# A minibinder at the strand edge of the thioesterase YbgC

The target is the acyl-CoA thioester hydrolase YbgC from Alphaproteobacteria: MTNRAPEHLHLVRVYYEDTDAGGVVYYSNYLGFAERARAELLRDSGIDQRTLLAKRGLMFAVRRCEAEYLKPGRLDDMLEVYSRCLEVKGASFLLEQLVKCTGETLVEMKVRLVCMKVDGRPTRLPEKLRKSLDGLLHAR

The starting binder is an 82-residue miniprotein: GPDGKYKLRFERKDGIVREIIEDAIDLSPVIKALKKAEKKYTKLVKENKDNPEKLKQIEKDYNELLESGRTLEELKEEVKKF

The two are predicted to dock like this:
């Protein structure tokens, strides 16, 4: 078996609203699928973003998102969004997010997220998240 | 950035489309703007599939719409024109 670091999985069914008239997923929708996957990763790590904002005045912002669109996804596909942690810093972390379908990689993304106060200033990652990310950190 | 603005860079190389988005506090409006641009592009290509000269112009206009260094406000305006 491979010695891969743990990764988070989020499933997304492709619907008509996600596709053009030919049933091909619009490129920009993959960014939304990845965002949903990150929200679920945060939830599984003990972070409810609504509560985090309301009670602590904290949110996550995308510092940088790189996406490569390799193969198209289509209507009714069950997409698999795999997220793994590449790096954890004091206020930010870097994720690799892969969108796959039936074993094929359709989209590759790298996304750097920053924990911020509502005034836009970076702040330290919540401890629950840091601990969870350490468990997901990809060994080199 | 801190004021809610962000930068968008878009690269197309060797048949692979690559997007780079920086300093996005909220990615949702960027996604929405990009999707609208993509919908317009797809529709224009289908409507003009038998007109090679118009297809060349549509491709040129779309690439210019996505050029790097654009703010969200600039992108929205260019999508309206497109």
């Amino acid at each position: 078996m491979t010695n891969r670091a743990p990764e988070h999985l989020h499933l997304v069914r492709v619907y008509y609203e996600d596709t053009d008239a030919g049933g091909v997923v619009y490129y920009s929708n993959y960014l939304g699928f990845a965002e949903r996957a990150r929200a679920e990763l945060l939830r599984d790590s003990g972070i409810d973003q609504r509560t985090l904002l309301a009670k602590r005045g904290l949110m996550f912002a995308v510092r940088r998102c790189e996406a490569e669109y390799l193969k198209p996804g289509r209507l009714d596909d069950m997409l698999e969004v795999y997220s793994r942690c590449l790096e954890v810093k004091g206020a930010s972390f870097l994720l690799e997010q892969l969108v796959k379908c039936t074993g094929e990689t359709l989209v590759e993304m790298k996304v750097r997220l920053v924990c911020m106060k509502v005034d836009g200033r970076p702040t330290r990652l919540p401890e629950k998240l840091r601990k969870s990310l350490d468990g997901l950190l990809h060994a080199r | 950035g801190p004021d809610g603005k962000y930068k968008l860079r878009f690269e197309r190389k060797d048949g692979i489309v690559r997007e780079i988005i920086e300093d996005a506090i909220d990615l949702s409006p960027v996604i929405k703007a990009l999707k609208k641009a993509e919908k317009k592009y797809t529709k224009l290509v289908k409507e003009n599939k038998d007109n090679p000269e118009k297809l060349k112009q549509i491709e040129k206009d779309y690439n210019e719409l996505l050029e790097s260094g654009r703010t969200l406000e600039e992108l929205k305006e260019e999508v309206k024109k497109f």

The site combines an exposed strand, running through target V62 to Y69, with a neighboring surface that includes target Y26, Y27, S28 and L31. The binder's second strand pairs with the target strand, and a short loop leads into its first helix, which covers the neighboring surface. Every structure and every gain, loss or tie described here is computed, not measured. Each mutant is built on the incumbent, the best design so far, and compared with it.

## The first helix and the ends of the paired strand

With E38I, the binder is predicted to bind less readily. Binder E38 lies against target Y26 and Y27 and hydrogen-bonds to the backbone of Y27 and S28. The mutant has no reliable pose. Isoleucine's side chain cannot accept hydrogen bonds, so the loss of this polar anchor is a likely cause.

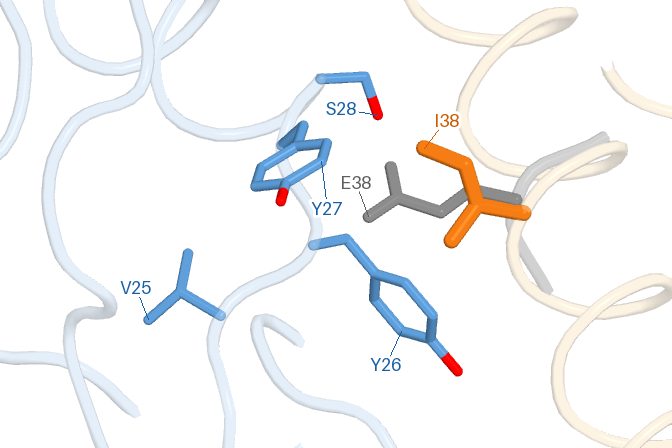
E38I overlaid on the incumbent's pose near target Y26, Y27 and S28, with the old side chain gray, the new one orange and target residues blue. Here and below, any dashes link polar atoms that lie close in one sampled model; the text goes by what most predictions agree on, which may be fewer bonds.

Introducing A24D loosens the modelled grip. Binder A24, in the loop after the strand, makes a backbone hydrogen bond with target V62, and with aspartate the complex cannot be placed confidently. A carboxylate may be hard to accommodate so near a hydrophobic residue.

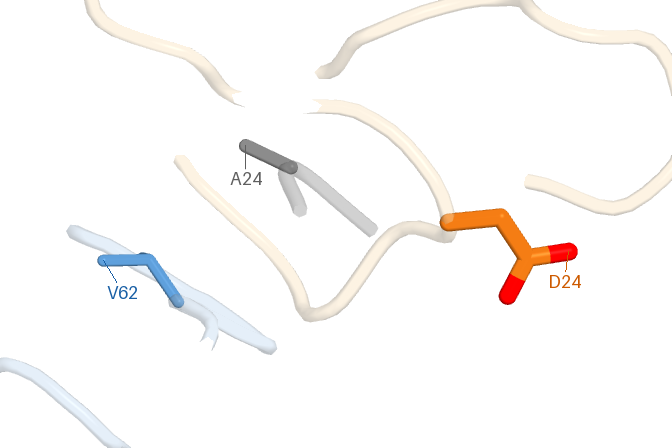
A24D overlaid on the incumbent's pose beside target V62.

On trying I16V, predicted binding holds steady. Binder I16 rests on target L70, whereas the shorter valine finds no lasting partner. Elsewhere, binder S28 gains a hydrogen bond to target E35. The L70 contact appears dispensable, but the tie leaves the starting design as incumbent.

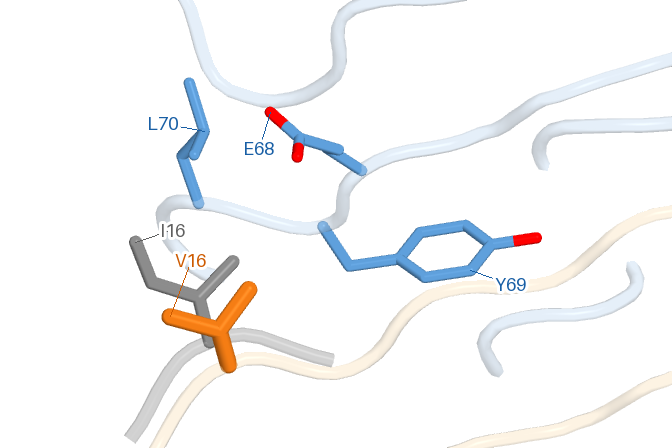
I16V near target E68, Y69 and L70.

## The strand pairing and its flanks

Carrying I20A and K39R, the binder is expected to bind less readily. Binder I20 lies across target R64 and E66, while binder K39 leans on target Y26. Alanine gives up most of that nonpolar cover, and arginine brings a broader charged tip. No dependable pose emerges, and either edit could be responsible.

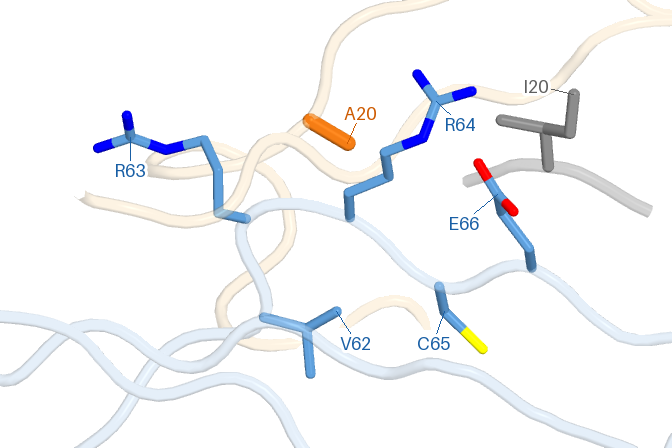
I20A overlaid on the incumbent's pose along target V62 to E66.

Grafting R18E and K39R onto the incumbent weakens its predicted hold. Binder R18 forms salt bridges with target E66 and E68, although it also lies near the positive R64. Glutamate would face two like charges, a plausible reason why the pose becomes uncertain. However, K39R appears in both this mutant and the previous one, and could contribute to both losses.

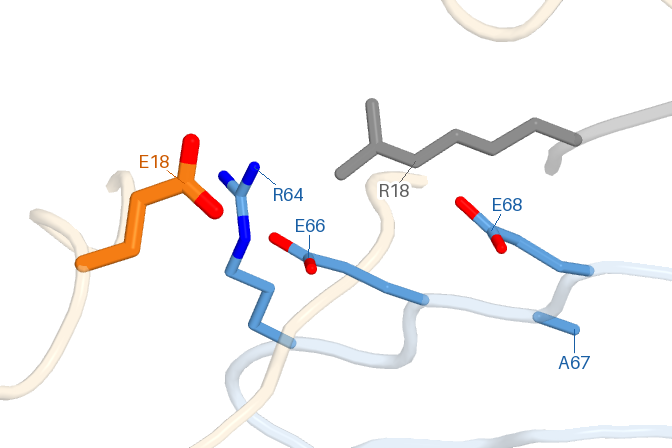
R18E overlaid on the incumbent's pose near target R64, E66 and E68.

With V17Y and E22L, computed binding drops. Binder V17 nestles against target Y27 and Y69 and pairs with the Y69 backbone, and binder E22 forms a salt bridge with target R64. Tyrosine may crowd the two target rings, and leucine cannot make an ion pair. The mutant has no trustworthy pose, and the two effects cannot be separated.

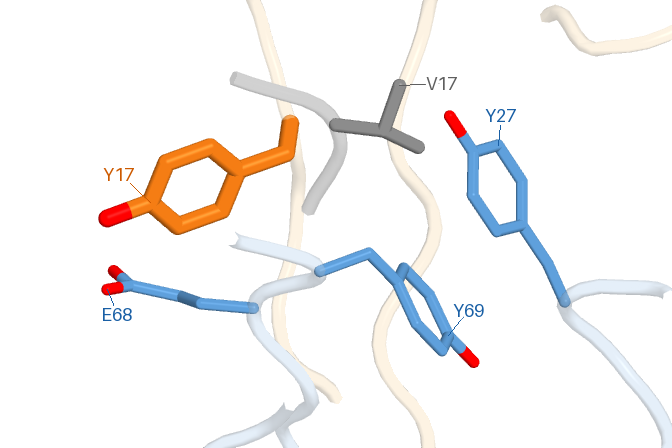
V17Y overlaid on the incumbent's pose near target Y27, E68 and Y69.

The pair I16L and E22Q also lowers predicted binding. Leucine reshapes the side chain that meets target L70, while glutamine keeps the length of binder E22 but removes the charge facing target R64. Again the pose is unresolved. Since position 16 tolerates valine, suspicion falls on the lost salt bridge, though leucine is not tested alone.

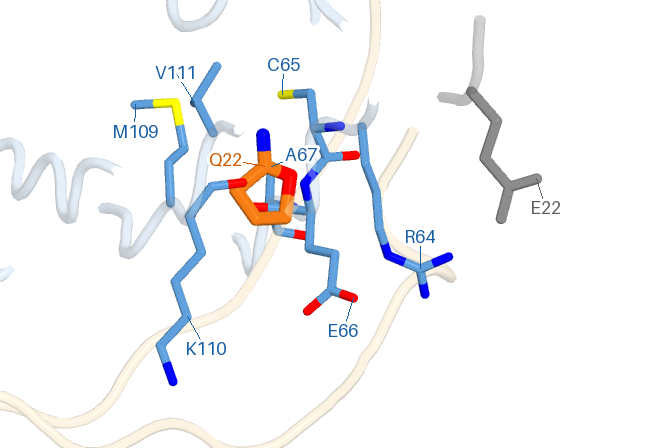
E22Q overlaid on the incumbent's pose near target R64, C65 and E66.

Adding A24Y and T42Y loosens the modelled grip. Rings replace two small binder residues: A24 beside target V62, and T42, which touches target D20. No convincing pose is found. Limited room at position 24 would fit both the aspartate and tyrosine results, but T42Y may share the blame here.

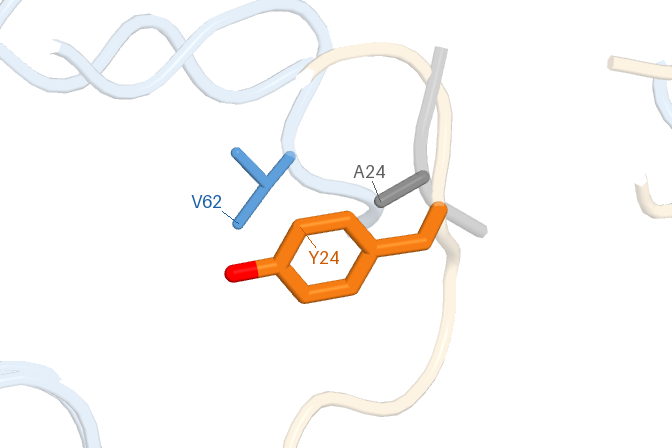
A24Y beside target V62.

## The middle of the strand and the connecting loop

With E19L, predicted binding rises. Binder E19 rests on target Y69 and hydrogen-bonds to it. Leucine gives up those contacts and reaches target L31, keeping the backbone bond with target A67. Binder E38 also gains a hydrogen bond to target S28, while the backbone of binder K35 loses one to the same residue. A nonpolar side chain probably suits this partly hydrophobic spot better than a carboxylate that is costly to shield from water. The mutant becomes the incumbent.

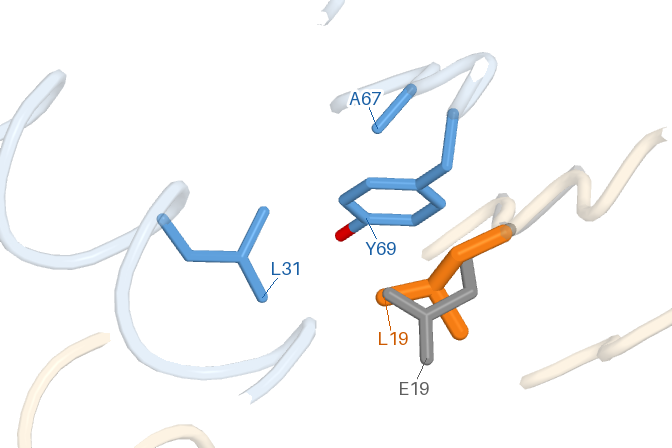
E19L among target L31, A67 and Y69.

Given D23L and K46E, the binder is expected to bind less readily. Leucine at 23 keeps the backbone bond with target R63 and lies against its side chain, but the aspartate's salt bridge is gone. Binder K46 only grazes target A21, and glutamate there makes no lasting contact. The missing ion pair is the more evident cost, though it is not isolated.

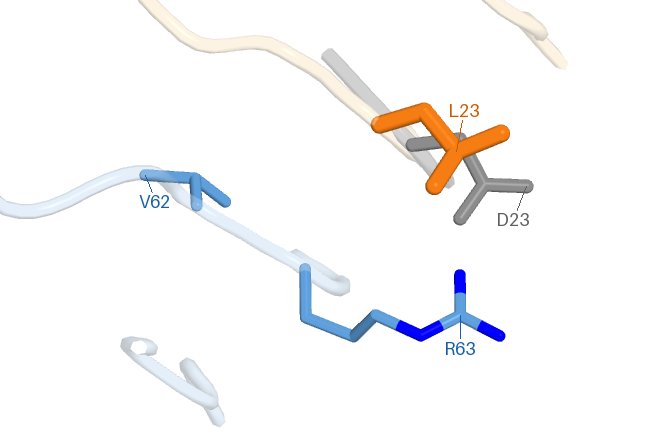
D23L beside target V62 and R63.

Grafting L19K and K46R onto the incumbent weakens its computed hold. Lysine keeps the backbone bond with target A67 but leaves L31 for Y69, and arginine at 46 merely brushes target A21, as lysine does. Binder I20 regains contact with target R64, and binder K35 recovers its backbone bond to target S28, yet these do not compensate. The result is consistent with position 19 preferring leucine to a charged residue.

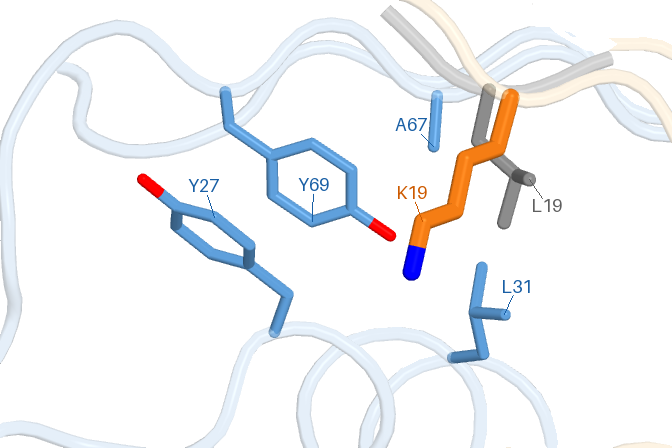
L19K among target Y27, L31, A67 and Y69.

On trying E11S and I25R, predicted binding rises. Binder position 11, on the first strand, has no stable target contact as either residue. Binder I25 only skims target F60, A61 and V62, whereas arginine reaches out to hydrogen-bond with the backbone of target V118. That bond may help, although E11S also removes a negative charge and neither edit is tested alone. Both pass into the new incumbent.

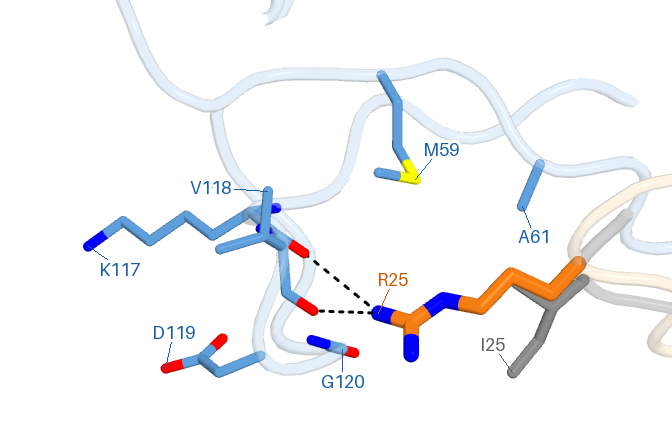
I25R near target M59, A61 and the stretch from K117 to G120.

## The helix face, the strand and the outlying loops

With T42D, the binder is predicted to bind much as before. In the incumbent, T42 makes only glancing contact with target D20 and Y26. Aspartate hydrogen-bonds to target Y26 and the A21 backbone, but presses against the like-charged D20. Binder I16 regains target L70, while hydrogen bonds are lost from binder R25 to target V118, binder S28 to target E35, and binder K35 to target E17. The gains and losses seem to cancel, and the edit is not kept.

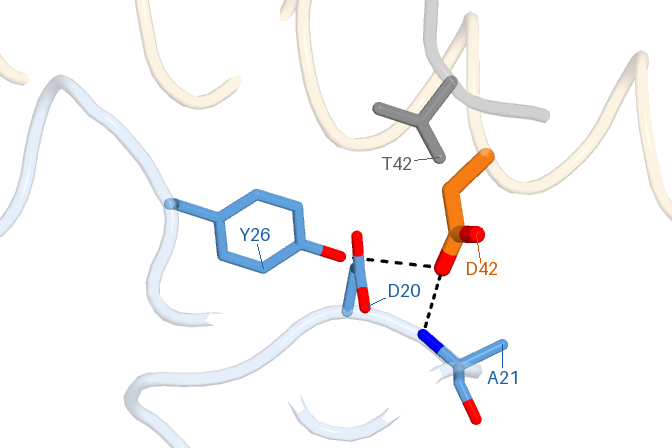
T42D beside target D20, A21 and Y26.

Introducing L19V and E22T greatly loosens the modelled grip. Valine keeps the backbone bond with target A67 but contacts Y69 instead of L31, and binder K35 again bonds through its backbone to target S28. Threonine still touches target R64 but cannot form the salt bridge. Either loss may matter, and the behavior of valine suggests that position 19 needs reach as well as nonpolar character.

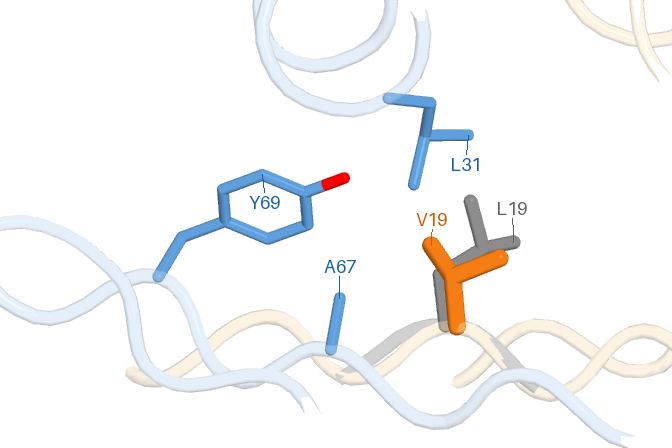
L19V among target L31, A67 and Y69.

With R18H and I31V, predicted binding drops sharply. Histidine lies against target E68, as binder R18 does, and valine touches target S28 and L31, as binder I31 does. The contacts therefore do not explain the loss. Weaker positive charge near the target's glutamates and looser filling under the helix are both possible causes.

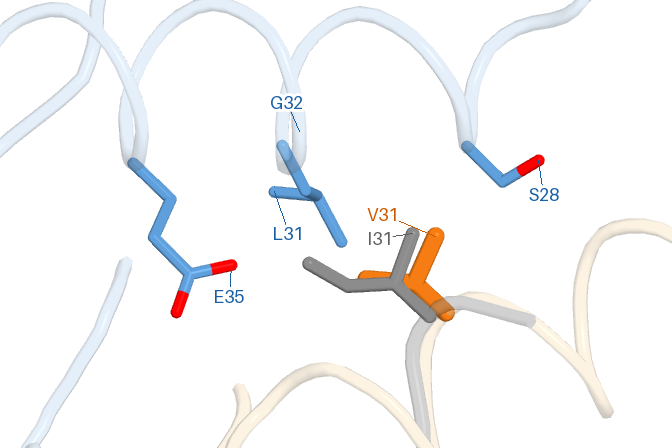
I31V near target S28, L31, G32 and E35.

Carrying D14K and G69A, the binder is expected to bind more readily. Both positions lie in binder loops, and neither has a steady target contact before or after. Elsewhere, binder I16 meets target L70, binder R25 pairs with the backbone of target V62, and binder L27 reaches target C65. Binder L19 loses target L31, and the bonds from binder S28 to target E35 and binder K35 to target E17 disappear. The benefit is presumably indirect, perhaps through overall charge or a less flexible loop. Both edits are kept.

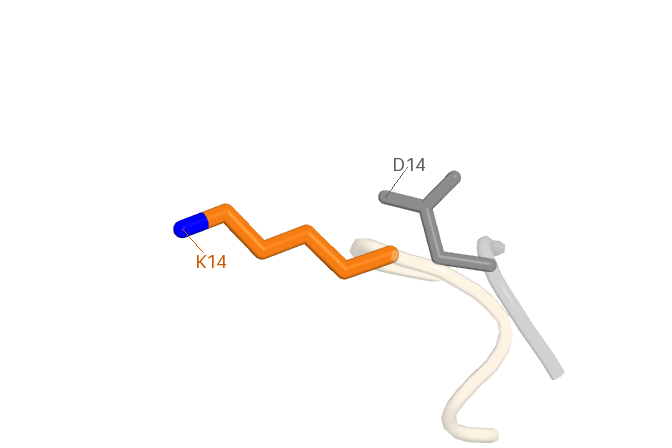
D14K, with no target residue close enough to be drawn.

## What the target wants

The best design overall combines E11S, D14K, E19L, I25R and G69A. It has a confidently modelled interface and is predicted to bind far better than the starting design.

Its sequence is: GPDGKYKLRFSRKKGIVRLIIEDARDLSPVIKALKKAEKKYTKLVKENKDNPEKLKQIEKDYNELLESARTLEELKEEVKKF

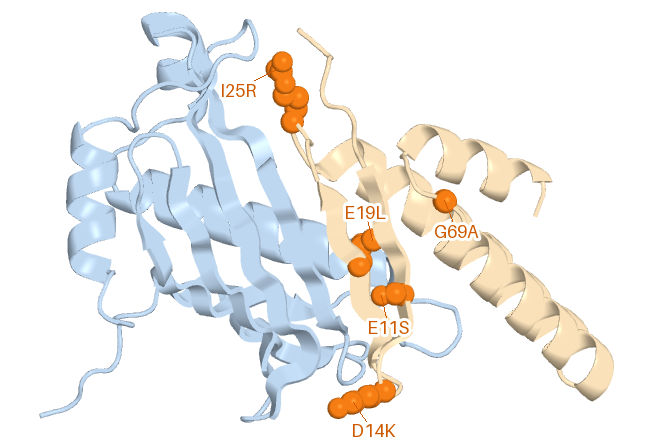
The final complex, with the target pale blue, the binder pale orange and side chains that differ from the start as orange spheres.

The predictions favor a binder whose backbone pairs with target V62, R63, C65, A67 and Y69, through binder positions 17 to 25. Along this edge they favor complementary charges: binder R18 opposite target E66 and E68, binder E22 opposite R64, and probably binder D23 beside R63. Every mutant that replaces one of these fares worse, though always with a second edit present.

The firmest preferences come from single edits: leucine over glutamate at binder position 19, alanine over aspartate at 24, and glutamate over isoleucine at 38, where it bonds to the backbone of target Y27 and S28. Leucine's contact with target L31 is absent from the final model, so it may not be the whole explanation at 19. Paired edits more tentatively favor a compact nonpolar residue at 17, isoleucine at 20 and 31, and arginine at 25. Position 16 tolerates valine, and position 42 tolerates aspartate.

The predictions argue against removing the strand's ion pairs, adding bulk at 17 or 24, putting a charged or short side chain at 19, and replacing the helix's polar anchor at 38 with a hydrophobic one.